# Substitutions in a nanobody against ketosteroid isomerase

The target is ketosteroid isomerase from *Niastella yeongjuensis*.

Target sequence: MLKNQALIKLAYVAFNARNIDAILEVMHPEVKWPMAWGGGYANGHDEVRDYWEKQWKELDPHVTPVGFRERENGTLEVEVAQLVKDLAGNILFDGKVFHVYVINDGLLQRMEIEQ

Starting nanobody, numbered sequentially along the chain: QVQLVESGGGLVQAGGSLRLSCAASGRTVNIFNMGWFRQAPGKEREIVGAINLLFGSTYYADSVRGRVTISRDYAQNTVYLQMNSLKPEDTAVYYCAASRSLIRDEDIRESDFDYWGQGTQVTVSS

A model of the two together, with the target as the first chain:
């Protein structure tokens, strides 16, 4: 529980700093990271890197964990304050979402975004 | 409330191109998705494509894949649909739509969208 929370906090700090290499170091090689449509997930490190590099060309997202809860199925739920701006600083999204993680071998294996 | 206004429709010859615009105004913060639907005469309204702000990803229906591109101008609060290699079967009223709900299913439906524009006519002649 606490080790997994620290892992996720590190990933969010790295994400907010745009440090892809640091984020990928805490991700399982077979990670499944959500993309909305068109296939559902970025699979593995290369697809996750490509996905975020494309995203950051147009969007400036920032994620802040504000709560952690272990679900009965063993997944770790993170309550997230998410702020998304465009590159000019206009706010596009400012609200709460949930990130639900599957963690295997001390690495982030899969995440789901829920409202 | 969010208001959506489409523009850029018109008459174009087969093989041509058009760029549709959708200007959003009002309370536009926390829109997760924006998209384009179309309705041909005598048919049900169908998805053309969409863009997701949270993931930054785009979706395109198979009937238009490779021929359309959705983009966004954040400064003007506008979404564009660039349509190329137009065919007579692309003739329809095109509607802009927006959603505050997270949509992850590949089976995107009009019920997934909360706000709708009035539509703009696109006519493709042979």

All structures here are computer-generated, and the binding effects are predicted from them, not measured.

## Trial 1: F55Y

The binder's Phe55, in CDR2, rests against target Pro34, Ala36, Tyr51 and Ile113, and its backbone hydrogen-bonds to Tyr51. With F55Y, predicted binding rises, and the variant becomes the current lead.

Tyr55 keeps target Ala36 and Ile113 and gains packing and a hydrogen bond with Gln82. Its backbone now bonds to target Gln55, taking over from binder Leu54. The added hydroxyl probably helps by giving the ring a polar partner.

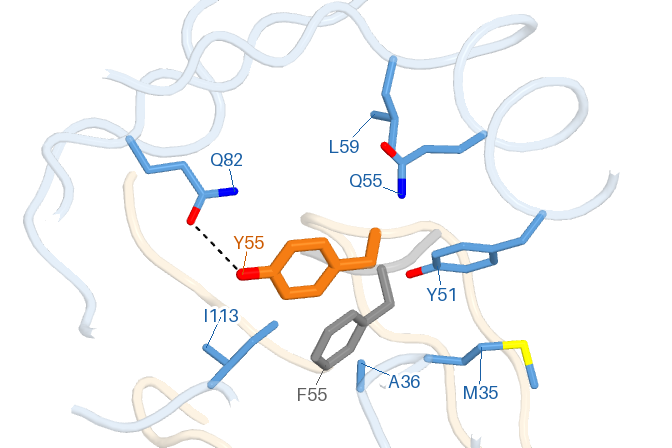
F55Y, with the old side chain gray, the new one orange, and target residues including Tyr51, Gln55 and Gln82 blue. Each close-up shows one of several predicted models, with close polar atoms joined by dashes; the text follows the consensus of the predictions, so the two can differ.

## Trial 2: T58W

Thr58 of CDR2 only grazes target Trp37. Given T58W, modelled binding drops sharply.

The tryptophan finds no lasting partner on the target. Contacts do not explain so large a loss, though the bulky ring may disturb CDR2.

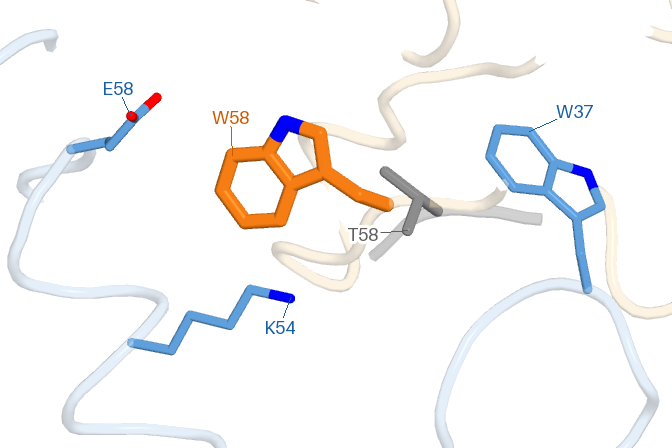
T58W with target Trp37, Lys54 and Glu58.

## Trial 3: S57D

Ser57 of CDR2 hydrogen-bonds to the backbone of target Met35, while its own backbone bonds to Trp37. Under S57D, binding is predicted to be better, and the substitution joins F55Y in the current lead.

Asp57 keeps the bond to target Trp37, and both packs against and hydrogen-bonds with Tyr51 and Ala36, the latter through the alanine's backbone. A carboxylate is a good acceptor and seems to suit the donors here.

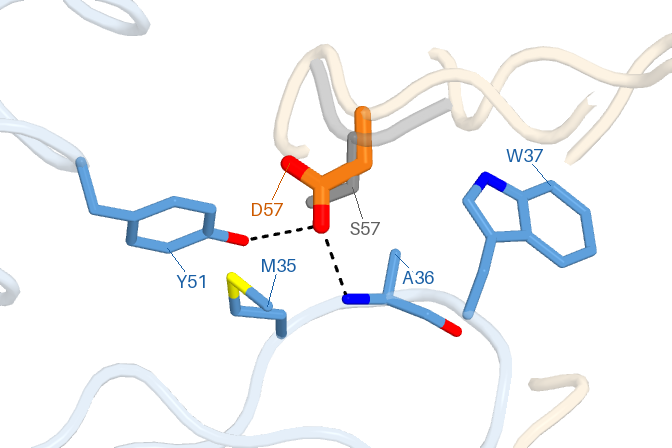
S57D with target Met35, Ala36, Trp37 and Tyr51.

## Trial 4: V29K

In the current lead, Val29 of CDR1 brushes the target stretch from Ile91 to Asp94. Once V29K is introduced, the nanobody is expected to be a weaker binder.

Lys29 leans on target Ile91 without forming a salt bridge, and binder Tyr55 loses its packing on target Gln82. The new charge apparently earns nothing in return.

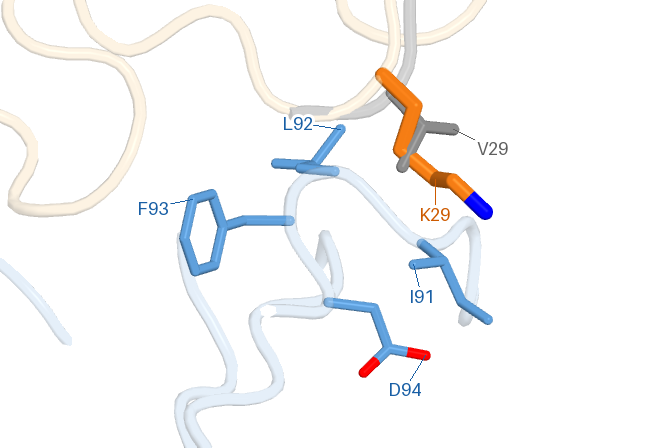
V29K with target Ile91, Leu92, Phe93 and Asp94.

## Trial 5: R104Y

Arg104 of CDR3 forms a salt bridge with target Glu112. R104Y is a predicted loss for binding.

Tyr104 lies against target Met35, Ala36 and Ile113 and makes a backbone-to-backbone hydrogen bond with Gly38. These contacts seem to be worth less than the charge pair they replace.

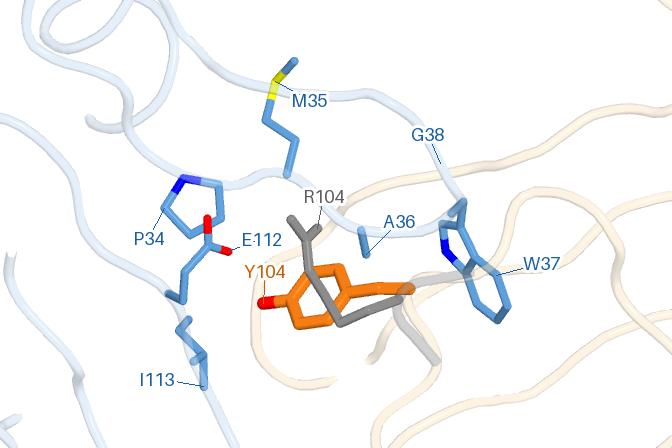
R104Y with target Met35, Ala36, Gly38, Glu112 and Ile113.

## Trial 6: Y55G

Binder Tyr55 hydrogen-bonds to target Gln55 and Gln82 and packs against Gln82 and Ile113. For Y55G, the prediction is that binding is far down.

The variant cannot be placed reliably on the target, so its contacts are unknown. Glycine removes the side chain and adds flexibility, and either could unsettle the loop.

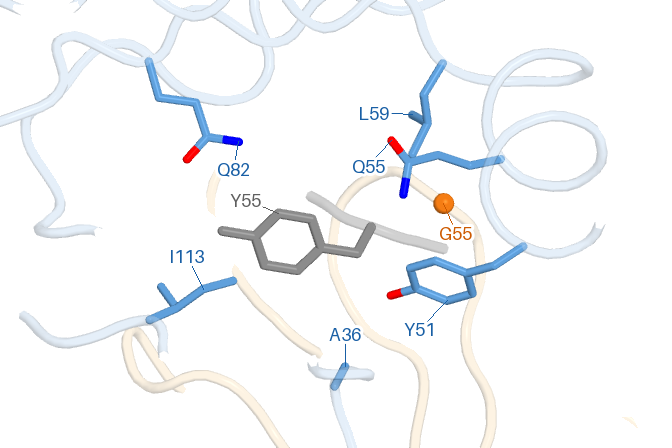
Y55G, laid onto the earlier design's pose, with target Gln55, Gln82 and Ile113.

## Trial 7: R104L

This trial puts a nonpolar leucine in place of binder Arg104, the partner of target Glu112. Binding falls steeply, according to the model.

Leu104 touches target Trp37, and its CDR3 neighbours pick up Val97 and Ala36, but the salt bridge is gone. In CDR1, Asn30 loses its hydrogen bonds to target Leu92 and Asp94, and Phe32 leaves target Gln115. This suggests that the arginine helps seat the whole binder.

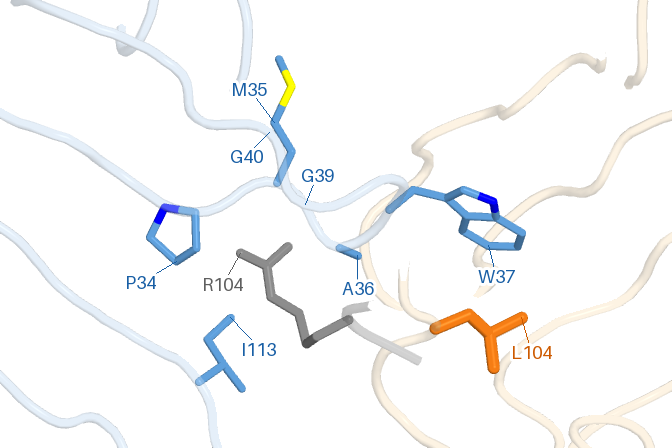
R104L with target Met35, Ala36, Trp37 and Ile113.

## Trial 8: L54F

Leu54 of CDR2 sits on a hydrophobic patch formed by target Val84 and Phe93. Given L54F, computed binding drops.

Phe54 reaches the same residues, but neighbouring Tyr55 loses both its hydrogen bond and its packing with target Gln82. The larger ring probably crowds the tyrosine out of position.

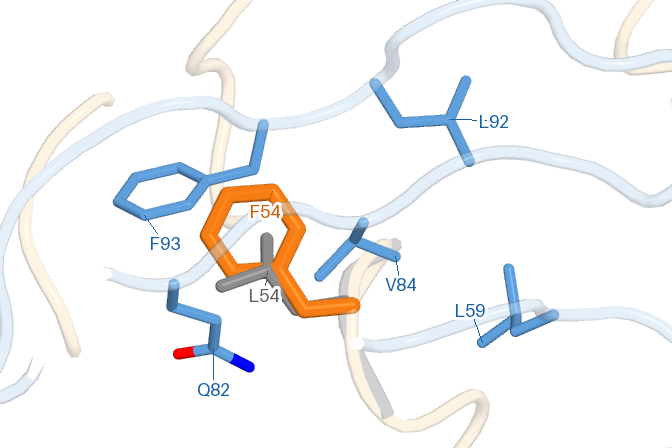
L54F with target Gln82, Val84 and Phe93.

## Trial 9: Y55R

Arginine replaces binder Tyr55, whose side chain meets target Gln82 and Ile113. Under Y55R, predicted binding is much worse.

Arg55 touches target Ala36 and Ile113 and keeps the backbone bond to Gln55, but misses Gln82. A flexible, charged chain seems a poor substitute for the ring in this partly nonpolar site.

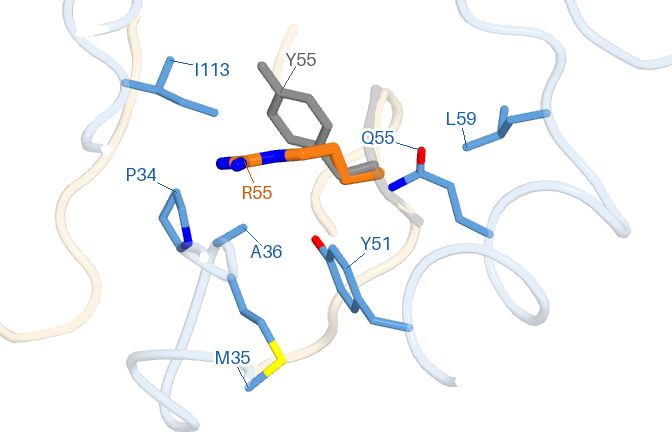
Y55R with target Ala36, Tyr51, Gln55 and Ile113.

## Trial 10: D57F

Binder Asp57 is hydrogen-bonded to target Ala36, Trp37 and Tyr51. Once D57F is introduced, the nanobody becomes a far weaker binder in the model.

Phe57 packs against target Met35, Ala36 and Tyr51, with none of those bonds remaining. The site evidently favours polar pairing over added hydrophobic surface.

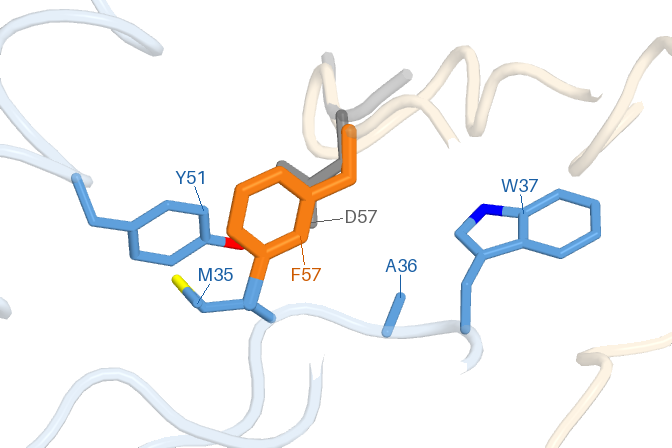
D57F with target Met35, Ala36, Trp37 and Tyr51.

## Trial 11: I108F

Ile108 of CDR3 is among the binder residues surrounding target Trp37. I108F is computed to be a loss for binding.

Phe108 still contacts Trp37, but the backbone of binder Asp57 no longer bonds to it. The extra bulk may shift how the tryptophan sits.

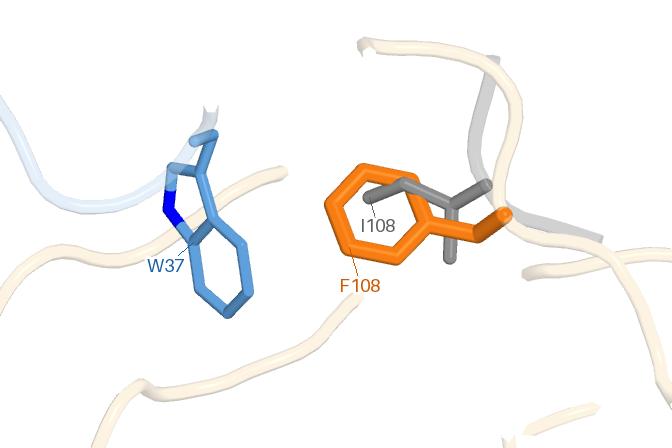
I108F with target Trp37.

## Trial 12: Y55L

Leucine removes the ring and hydroxyl with which binder Tyr55 engages target Gln82. The prediction for Y55L is that binding is down.

Leu55 contacts target Ala36 and Ile113 and retains the backbone bond to Gln55, while binder Leu54 picks up packing on target Gln82. The hydrogen bond to Gln82 is lost. Nonpolar bulk may explain why leucine costs less than glycine or arginine.

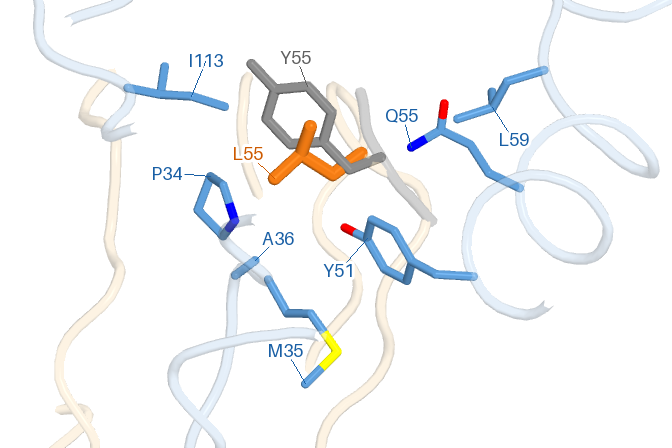
Y55L with target Ala36, Tyr51, Gln55 and Ile113.

## Trial 13: L102I

Leu102 of CDR3 lies along target Ile113, Glu114 and Gln115, with its backbone bonded to Gln115. With L102I, modelled binding holds about steady, and the current lead keeps leucine.

Ile102 makes the same contacts, as might be expected of an isomer. Elsewhere, binder Arg104 gains a bond to the backbone of target Gly40, and binder Tyr55 loses packing on target Gln82.

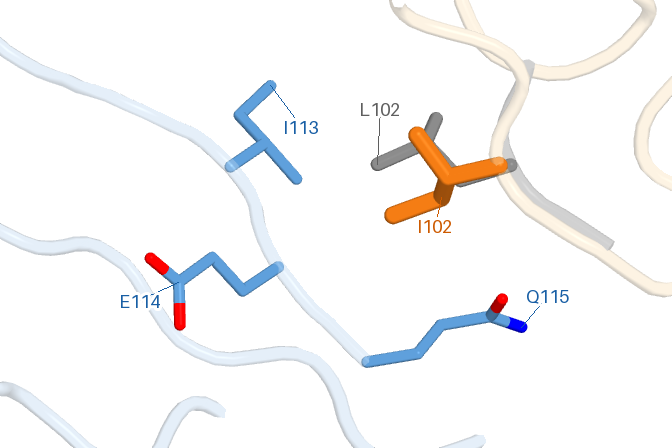
L102I with target Ile113, Glu114 and Gln115.

## Trial 14: I31S

Ile31 of CDR1 has only marginal contact with target Leu92. Given I31S, predicted binding drops heavily.

Ser31 merely skims target Leu92 and Phe93, so the contacts offer no explanation. The isoleucine may support the binder's own loops in a way that a small polar residue cannot.

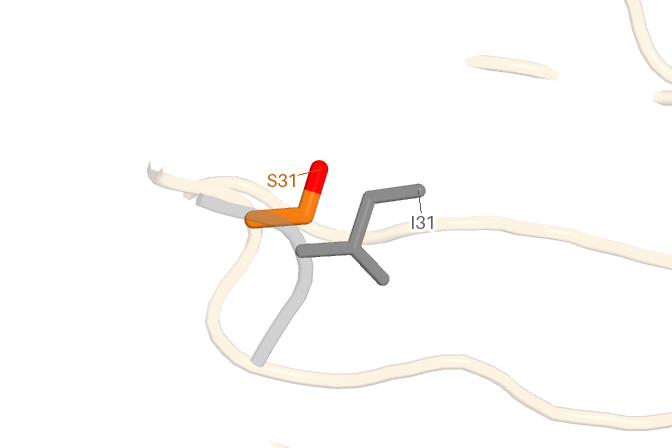
I31S, with no target residue close enough to draw.

## Trial 15: N52K

Asn52 of CDR2 nestles against target Ala36 and Trp37. Under N52K, binding is expected to be far worse.

Lys52 keeps only Trp37. Binder Tyr55 loses its backbone bond to target Gln55 and its packing on Gln82, and binder Asp57 loses its bond to target Tyr51. The long, charged side chain probably disrupts the fit of the surrounding loop.

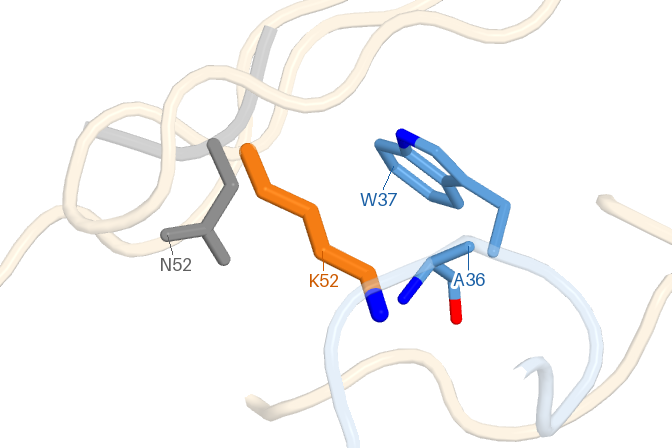
N52K with target Ala36 and Trp37.

## Trial 16: L102M

Methionine replaces binder Leu102 beside target Ile113, Glu114 and Gln115. L102M is roughly binding-neutral in the prediction and is not carried forward.

Met102 preserves the packing and the backbone bond to target Gln115. As with isoleucine, the exact shape of the nonpolar side chain appears to matter little.

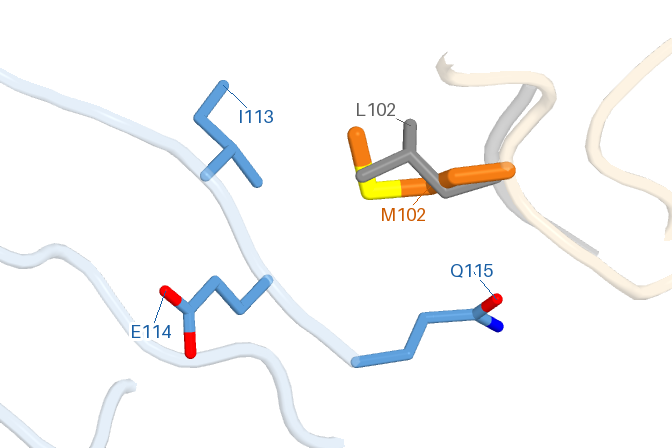
L102M with target Ile113, Glu114 and Gln115.

## Trial 17: L54V

Valine shortens binder Leu54, which contacts target Val84 and Phe93. For L54V, predicted binding is up, and the variant becomes the current lead.

Val54 touches the same residues, so contacts alone do not account for the gain. Together with L54F, the result suggests that a compact side chain covers the patch while leaving room for binder Tyr55.

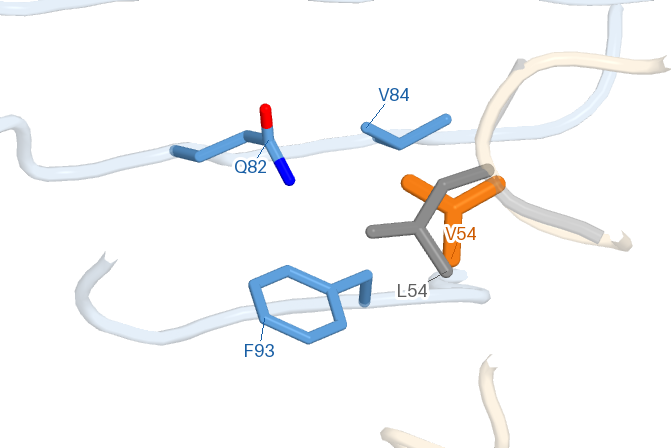
L54V with target Gln82, Val84 and Phe93.

## F55Y, S57D and L54V together

The best design overall carries F55Y, S57D and L54V. It is predicted to bind far better than the starting nanobody, and its interface is modelled with confidence.

Final sequence: QVQLVESGGGLVQAGGSLRLSCAASGRTVNIFNMGWFRQAPGKEREIVGAINLVYGDTYYADSVRGRVTISRDYAQNTVYLQMNSLKPEDTAVYYCAASRSLIRDEDIRESDFDYWGQGTQVTVSS

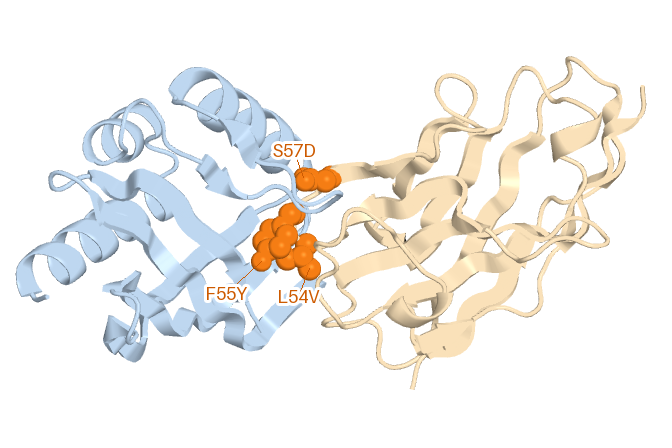
The whole final complex, with the target pale blue, the binder pale orange, and the side chains of L54V, F55Y and S57D as orange spheres.

## What this target wants from a binder

The predictions favour a closely fitted CDR2. It has a compact hydrophobic residue at position 54 for target Val84 and Phe93, tyrosine at 55 for target Gln82 and Ile113, and aspartate at 57 for target Tyr51 and the Ala36 backbone.

In CDR3, they favour arginine at 104, paired with target Glu112, while position 102 accepts leucine, isoleucine or methionine. Target Trp37 is surrounded by binder Asn33, Ala50, Asn52, Tyr59, Ile103 and Ile108. Binder Asn30, Phe32 and Tyr74 hold the region around target Leu92 and Phe93, although no trial tests them.

The predictions argue against extra bulk at binder positions 54, 58 and 108, a positive charge at 29, 52 or 55, and trading the polar bonds of 55, 57 or 104 for packing alone. They also favour keeping binder Ile31 and Thr58: a residue that hardly meets the target can still be costly to change.